Editing a nanobody against methenyltetrahydromethanopterin cyclohydrolase

Target, the Methanobrevibacter enzyme: MVSVNLEAKKTVDVMIEKQDELNIAVSQLSNGATIIDCGVNVDGSFKAGELYTKVCLGGLADVGISIPGDLSEKFALPSVKIKTDSPAISTLGSQKAGWSVSVGDFFALGSGPARAICKKPAETYEEIGYEDTEADLAILTLEADVLPGEDVAQYIADECNVDVKDVYLLVAPTSSLVGSIQISGRVVENETYK

Starting nanobody: QVQLVESGGGLVQAGGSLRLSCVVSGSVGSGDIMGWYRQAPGKQRELVAAITSGGAKSYVDSVKGRFTISKDNAKKTVYLQMNSLKPEDTADYFCNLMRFGDNPSSVWGQGTQVTVSS

Predicted complex (target, then binder):
Amino acid sequence: MVSVNLEAKKTVDVMIEKQDELNIAVSQLSNGATIIDCGVNVDGSFKAGELYTKVCLGGLADVGISIPGDLSEKFALPSVKIKTDSPAISTLGSQKAGWSVSVGDFFALGSGPARAICKKPAETYEEIGYEDTEADLAILTLEADVLPGEDVAQYIADECNVDVKDVYLLVAPTSSLVGSIQISGRVVENETYK
Amino acid sequence: QVQLVESGGGLVQAGGSLRLSCVVSGSVGSGDIMGWYRQAPGKQRELVAAITSGGAKSYVDSVKGRFTISKDNAKKTVYLQMNSLKPEDTADYFCNLMRFGDNPSSVWGQGTQVTVSS
């Protein structure tokens, strides 16, 4: 069974390596968790939006961005195109913002592959028949205007039964460039890859 | 109802500079992305530069280091400063307001012509 956390980690590694080029900022919390700021205190980029969306989809999708003018149609709307061989796992099993993270004063909707470890929410994972049993790390994207602290990272680690050093939290406000691209990606144009 | 009005186009010699302005009437939301596009005769319209409500900027490679997008929120105006102009920058330049998300939008201005003579 594919592990969306292990697959998404490949994309997270690219984002960490290319953080300056992507206009994102990577830091580590005192408990060892990794925070990837994709729009709270940084500008982001279109490419960062692509990669962030791919992480939300569990690393299993090809993500493209279409803006007005790209398609020879000046009236075309901005959109995000998604191609995946595993649409149920990519969308319902990872991308869906199905985890309400509430720790102290911090609140965010969580999307992405860590949901598949904890089965958040449980009925979704029962319906698609998927969970991530192979992962020894947890990756979650958070819709928030502030960066999470150690208590948030520890909560995720505890829920996912992983070491807090293996928690990766990507953060973008819905109003940021990266966040708005990710939200567009929830209106998925699915293509079955043959 | 958002309307966009461009100004500042004209004829300029290669190596010269020009500043385009785009005045926005109506509401601009926190998720809106303002941009400058250009279209040369017989070519597709292409993005040149974009700026978010929070000030994040993006440029196409061919204009990096030569063009600067900026905004003045009080005047509801977005600018494109074009330096070191080349004949290949000759085009109609259009202001656009777009929004990604679950309720996407795209609005265009009427355009302003830029001609760069050799």

The site combines helical target residues (Phe46 and a stretch from Leu177 to Val187), strands and loops around Ile67 and Pro78, and loops at Asp43 and Thr174 to Ser176. Numbering is sequential along each chain, with no antibody scheme. All structures and binding outcomes here are computed, not measured. Each mutant is made from, and compared with, the baseline, the best design so far. Edited residues always belong to the nanobody.

Mutant 1. Phenylalanine 100 to glutamine and serine 105 to tyrosine, both in CDR3. Phe100 nestles among target residues including Phe46, Pro78, Val80 and Ile181; Ser105 grazes target Leu77 and Pro78. Predicted target engagement is greatly reduced. No reliable pose emerges, perhaps because a polar amide replaces the ring poorly in this greasy pocket.

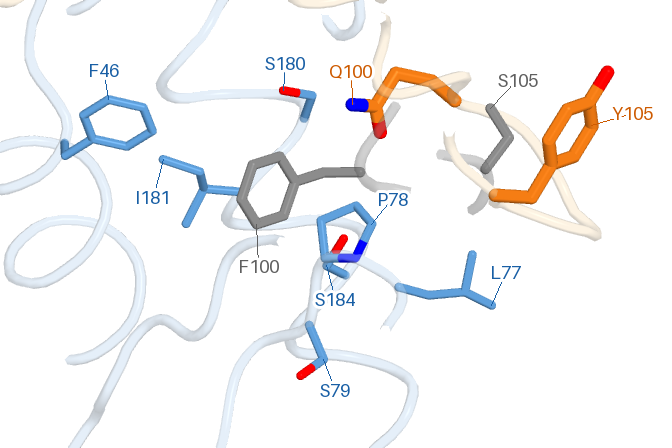
Phenylalanine 100 to glutamine and serine 105 to tyrosine on the earlier pose, with old side chains gray, new ones orange and target residues, including Phe46 and Pro78, blue. The close-ups each come from a single predicted structure, whose polar contacts are dashed; the text goes by what most predictions agree on, which may be fewer bonds.

Mutant 2. Phenylalanine 100 to tryptophan and glycine 101 to proline. Phe100 occupies the pocket, and the Gly101 backbone hydrogen-bonds to target Ser184. Predicted binding goes down sharply, with no dependable pose. Tryptophan may be too large, and proline constrains the backbone and lacks an amide hydrogen.

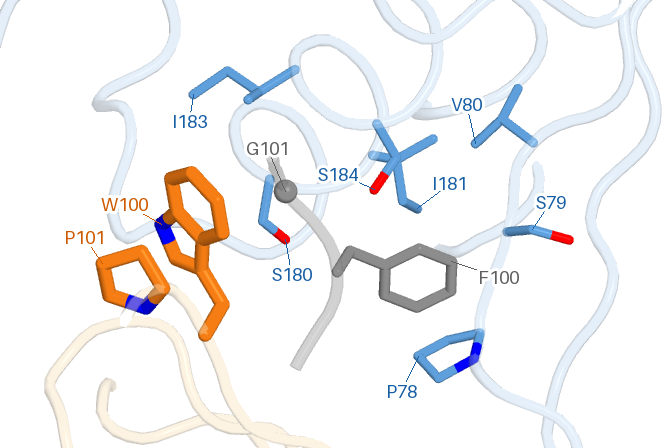
Phenylalanine 100 to tryptophan and glycine 101 to proline on the earlier pose, near target Val80 and Ser184.

Mutant 3. Glycine 29 to serine in CDR1 and alanine 56 to glycine in CDR2. Gly29 has no stable target contact; Ala56 rests on target Asp43. The computed change in binding is an increase. Ser29 makes no lasting contact either and Gly56 only brushes Asp43, but the nanobody's Lys57 backbone now hydrogen-bonds to that aspartate. Nanobody Leu47 and Asn96 gain packing while Phe100 loses some. Glycine may let CDR2 settle differently, though neither edit is tested alone. Both enter the baseline.

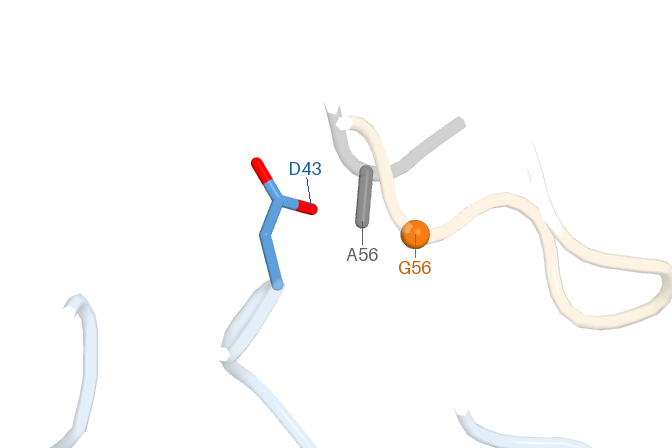
Alanine 56 to glycine beside target Asp43.

Mutant 4. Isoleucine 33 to tyrosine and asparagine 96 to tryptophan. Ile33 lightly touches target Leu177 and Ser180; Asn96 lies against target Pro68. The pair is predicted to impair binding severely. The model finds no convincing pose, and either large ring could be crowding the interface.

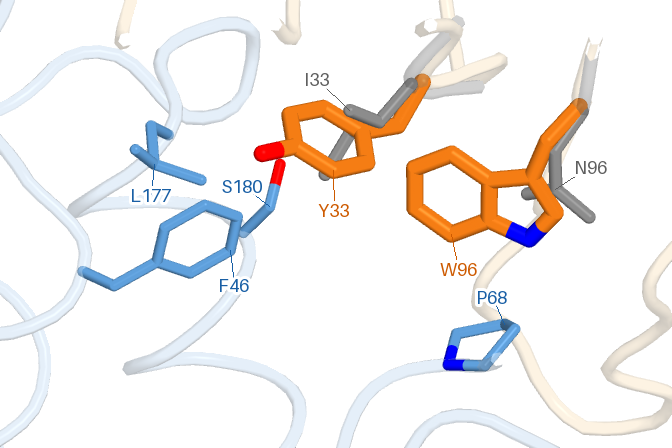
Isoleucine 33 to tyrosine and asparagine 96 to tryptophan on the earlier pose, near target Leu177 and Pro68.

Mutant 5. Serine 53 to asparagine and phenylalanine 100 to tyrosine. Ser53 skims target Ser175; Phe100 contacts target Ile65, Pro78 to Val80, and Ser184. Predicted affinity falls far below the baseline, and the pose is uncertain. The pocket may have little room for an added hydroxyl, although Asn53 could also contribute.

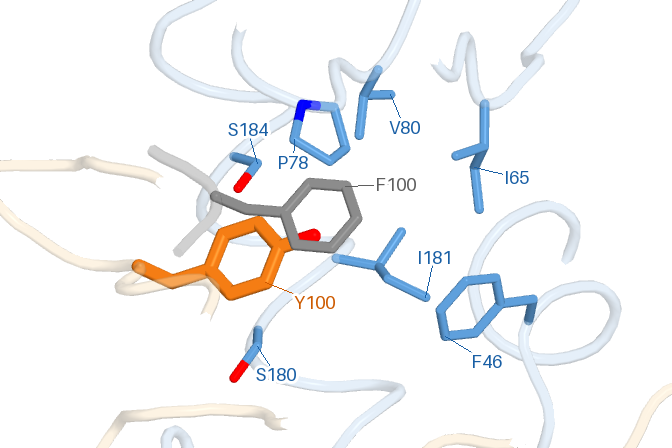
Phenylalanine 100 to tyrosine among target Ile65, Pro78, Val80 and Ile181.

Mutant 6. Asparagine 96 to methionine and phenylalanine 100 to serine. Asn96 meets target Pro68, and Phe100 sits in its pocket. As modelled, this mutant seems to bind much less strongly than the baseline. No pose is trustworthy; serine would presumably leave most of the pocket empty.

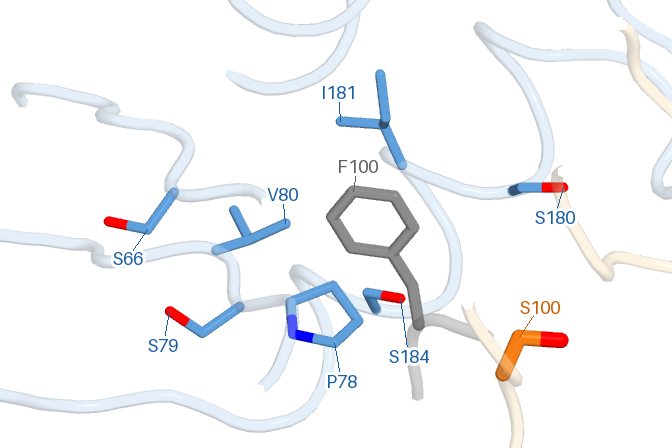
Phenylalanine 100 to serine on the earlier pose, near target Pro78, Val80 and Ile181.

Mutant 7. Asparagine 96 to isoleucine and methionine 98 to isoleucine. Both old residues touch target Pro68, and Met98 also reaches target Phe46, Ile67 and Pro78. Predicted engagement is much reduced, without a settled pose. Branched side chains may fit poorly here, so hydrophobicity alone appears insufficient.

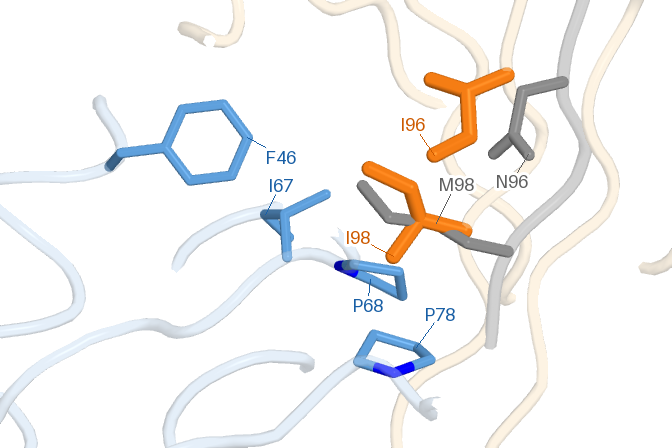
Asparagine 96 and methionine 98 to isoleucine, near target Ile67, Pro68 and Pro78.

Mutant 8. Arginine 99 to glutamate and glycine 101 to glutamate. Arg99 grazes target Pro78; Gly101 makes its backbone hydrogen bond to target Ser184. Modelled binding drops steeply, and no reliable pose is found. Acidic groups flanking Phe100 could be costly to bury.

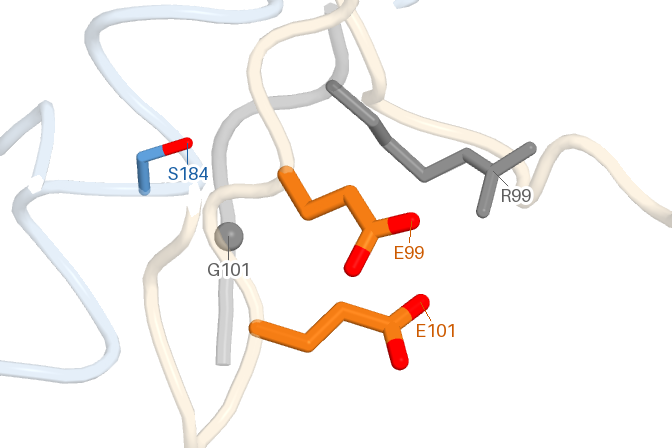
Arginine 99 and glycine 101 to glutamate, with target Ser184.

Mutant 9. Asparagine 96 to aspartate and aspartate 102 to glutamate. Asn96 leans on target Pro68; Asp102 just reaches target Val187. Computed binding is essentially unchanged. Asp96 touches Pro68 only lightly, and Glu102 approaches the like-charged target Glu191. Nanobody Gly56 gains a backbone hydrogen bond to target Ser175, while Lys57 loses its bond and Met98 and Phe100 shed some packing. Aspartate may be tolerated because it preserves asparagine's shape. The baseline stays.

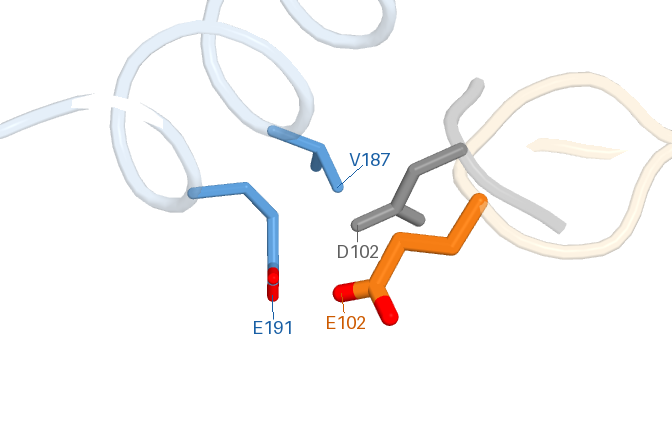
Aspartate 102 to glutamate near target Val187 and Glu191, with the old nanobody laid onto the new pose.

Mutant 10. Threonine 52 to alanine and lysine 57 to serine, both in CDR2. Thr52 packs against target Ser176 and Leu177; the Lys57 backbone bonds to target Asp43. The pair is predicted to improve binding greatly. The new residues keep those same contacts, and the gains lie in CDR1: Gly31 makes a backbone hydrogen bond to target Ser180, and Ile33 presses on target Phe46 and Leu177. Nanobody Leu47 loses Phe46. Smaller side chains may allow a closer seating, though their separate contributions are unknown. Both edits join the baseline.

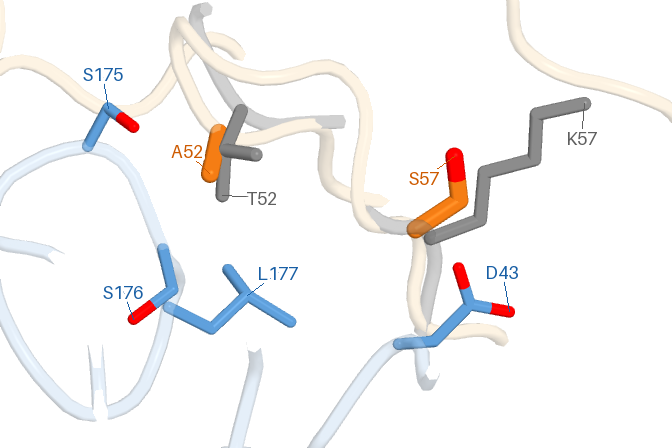
Threonine 52 to alanine and lysine 57 to serine, near target Asp43, Ser176 and Leu177.

Mutant 11. Serine 30 to isoleucine and glycine 31 to threonine. Ser30 brushes target Thr174, Ser175 and Ser180; Gly31 has its backbone bond to Ser180. Predicted affinity rises above the baseline. Ile30 packs against target Thr174 and Ser175, and Thr31 against target Ser180 and Ile183. The added surface plausibly outweighs the loss of nanobody Ser53's hydrogen bond to target Ser175 and Asn96's packing on target Pro68. Both edits are carried forward.

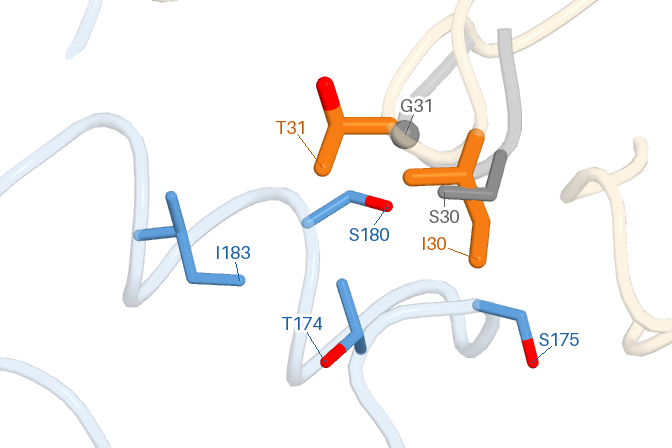
Serine 30 to isoleucine and glycine 31 to threonine, against target Thr174, Ser175, Ser180 and Ile183.

Mutant 12. Glycine 56 to phenylalanine and glycine 101 to histidine. Gly56 skims target Asp43 and Leu177; Gly101 skims target Ser184 and Val187. The mutant appears, computationally, to bind far more weakly. Phe56 meets target Asp43 and Ser176, and His101 meets Ser184, which nanobody Phe100 now loses. New contacts may not repay the loss of glycine's flexibility.

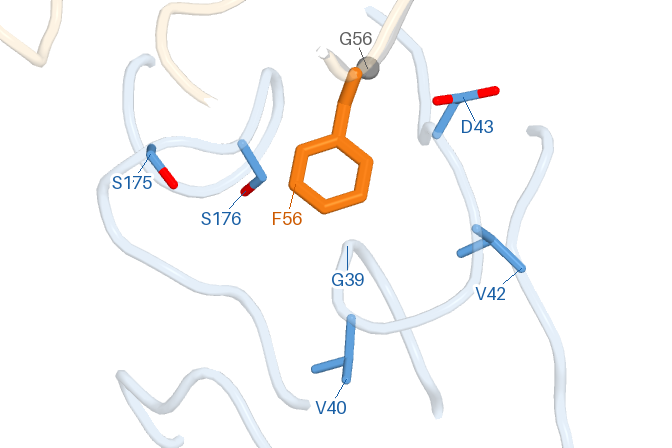
Glycine 56 to phenylalanine near target Asp43 and Ser176.

Mutant 13. Asparagine 96 to alanine and phenylalanine 100 to isoleucine. Asn96 grazes target Pro68; Phe100 contacts target Ile67, Pro78, Ser79, Ile181 and Ser184. Predicted engagement is sharply reduced. Ala96 has no stable contact, and Ile100 retains only Pro78 and Ser184, suggesting an underfilled pocket. Nanobody Ser57 loses its bond to target Asp43, though nanobody Arg45 and Ser58 gain packing.

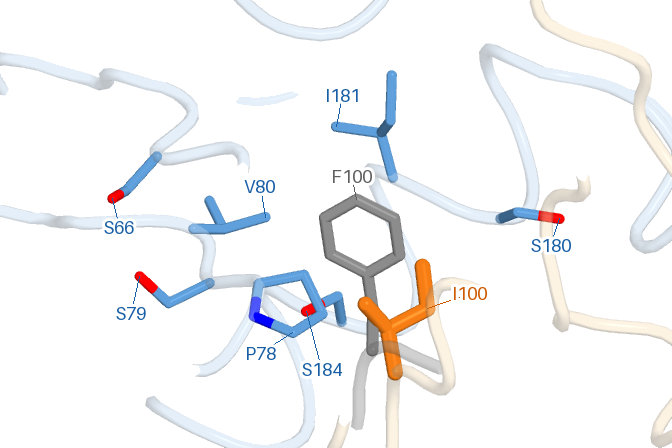
Phenylalanine 100 to isoleucine among target Pro78, Ile181 and Ser184.

Mutant 14. Isoleucine 33 to methionine and asparagine 96 to tryptophan. Ile33 sits against target Phe46, Leu177 and Ser180; Asn96 is just within reach of target Pro68. Predicted binding goes far down, with no credible pose. Trp96 is shared with mutant 4, making its bulk a suspect, but both mutants also replace Ile33.

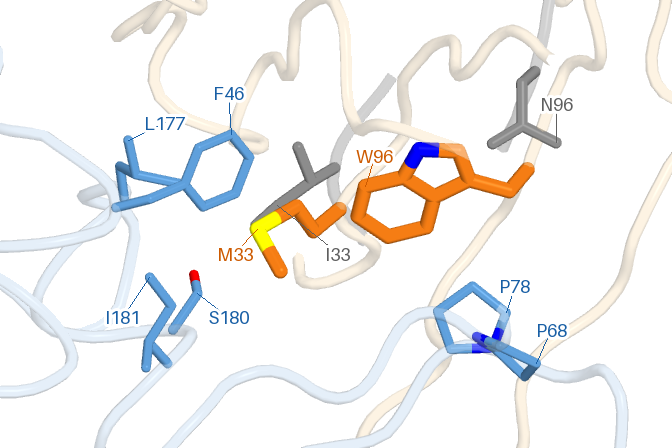
Isoleucine 33 to methionine and asparagine 96 to tryptophan, near target Phe46, Pro68 and Leu177.

Mutant 15. Phenylalanine 100 to tyrosine and proline 104 to phenylalanine. Phe100 holds the pocket; Pro104 lightly touches target Leu77 and Pro78. The computed change is a large decrease in binding. Tyr100 trades target Ile67, Pro78 and Ser79 for Val80 and Ser180, while Phe104 takes up Pro78 and Ser79. Nanobody Tyr37 and Ser57 lose their hydrogen bonds to the target, so the rearranged CDR3 may unsettle the wider interface.

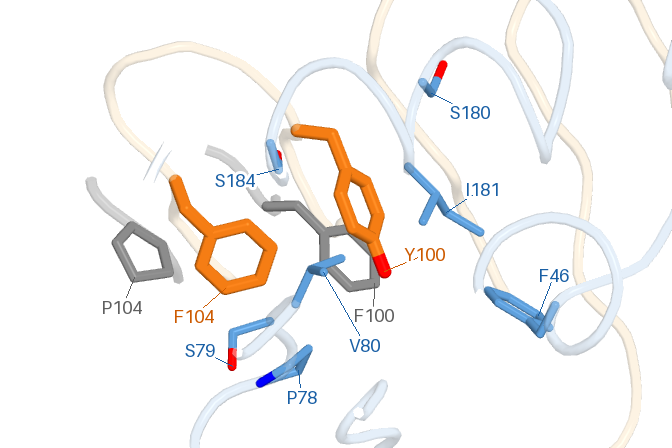
Phenylalanine 100 to tyrosine and proline 104 to phenylalanine, near target Pro78, Ser79 and Val80.

Mutant 16. Glycine 54 to leucine and aspartate 102 to glutamate. Gly54 forms a backbone-to-backbone hydrogen bond with target Ser175; Asp102 rests on target Val187. The pair is expected to weaken binding greatly. The pose shifts, neither new residue holds a contact, and nanobody Ile30 leaves target Thr174 and Ser175. Leu54 is the likelier cause, since Glu102 was tolerated in mutant 9, albeit on an earlier baseline.

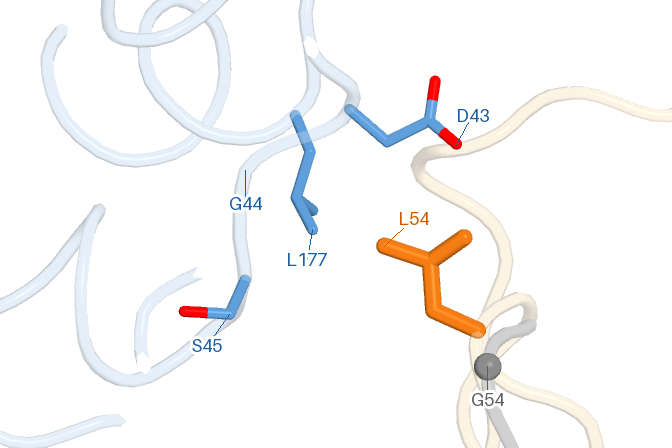
Glycine 54 to leucine near target Asp43 and Leu177, with the old nanobody laid onto the new pose.

Mutant 17. Glycine 101 to glutamine and serine 106 to tyrosine. Gly101 brushes target Ser184 and Val187; Ser106 brushes target Pro68, Leu77 and Pro78. Predicted affinity decreases relative to the baseline. Gln101 packs on target Ile183 and Ser184, and Tyr106 on target Pro68 and Ala76 to Pro78. However, nanobody Tyr37 loses its hydrogen bond to Pro68, Met98 loses Pro78 and Phe100 trades target Ile181 for Ile65. The new bulk may displace better contacts.

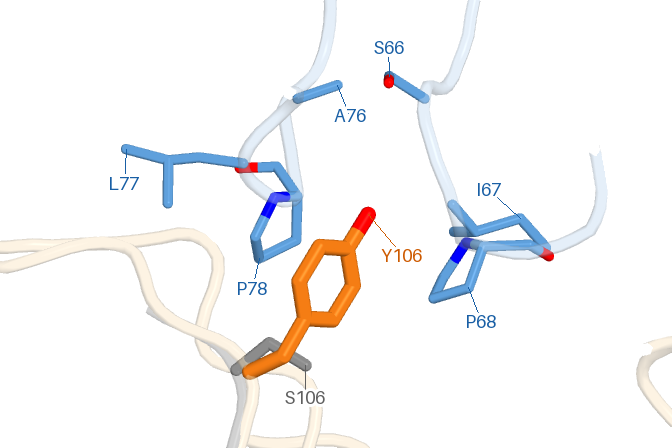
Serine 106 to tyrosine against target Pro68, Ala76, Leu77 and Pro78.

Mutant 18. Glycine 55 to tyrosine and serine 105 to isoleucine. Gly55 grazes target Asp43; Ser105 grazes target Leu77 and Pro78. This mutant seems, as modelled, to bind much less strongly. Without a reliable pose, contacts offer no explanation, though tyrosine could distort the glycine-rich CDR2 turn.

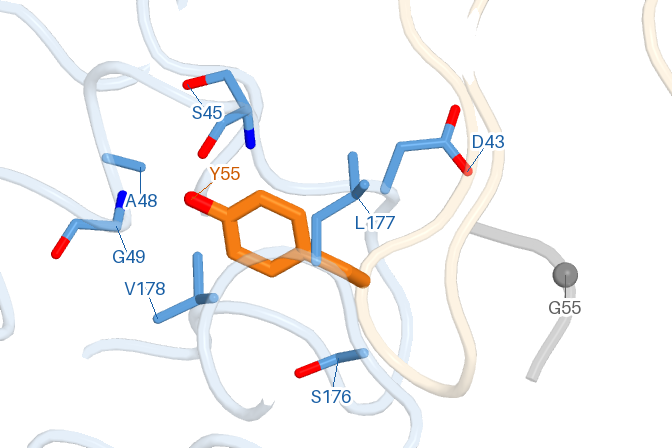
Glycine 55 to tyrosine on the earlier pose, near target Asp43, Ser176 and Leu177.

The best design is mutant 11, which carries Ser29, Ile30, Thr31, Ala52, Gly56 and Ser57. It is predicted to bind far better than the start, with a confidently modelled interface.

Final nanobody: QVQLVESGGGLVQAGGSLRLSCVVSGSVSITDIMGWYRQAPGKQRELVAAIASGGGSSYVDSVKGRFTISKDNAKKTVYLQMNSLKPEDTADYFCNLMRFGDNPSSVWGQGTQVTVSS

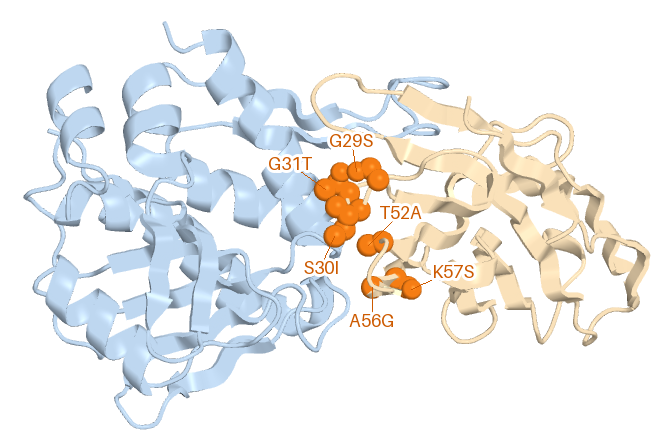
The final complex, with the target pale blue, the nanobody pale orange and side chains that differ from the start as orange spheres.

Because edits come in pairs, single-position preferences remain inferences. The predictions favor phenylalanine at nanobody position 100, in the pocket lined by target Ile67, Pro78 and Ile181, with flexible, nonpolar Met98 beside it. Framework Tyr37, Leu47 and Trp108 cover target Ile67 and Pro68. In CDR1, the predictions favor medium, branched side chains: Ile30 on target Thr174 and Ser175, Thr31 on Ser180 and Ile183, and Ile33 on Phe46 and Leu177. In CDR2, they favor small residues, namely Ala52, Gly54 to Gly56, and Ser57, with backbone hydrogen bonds to target Ser175 and Asp43.

The predictions argue against replacing Phe100 or Gly101, adding bulk to the CDR2 glycines or CDR3 positions 104 to 106, and departing from asparagine's size and polarity at position 96. New packing appears worthwhile only when the established core stays seated.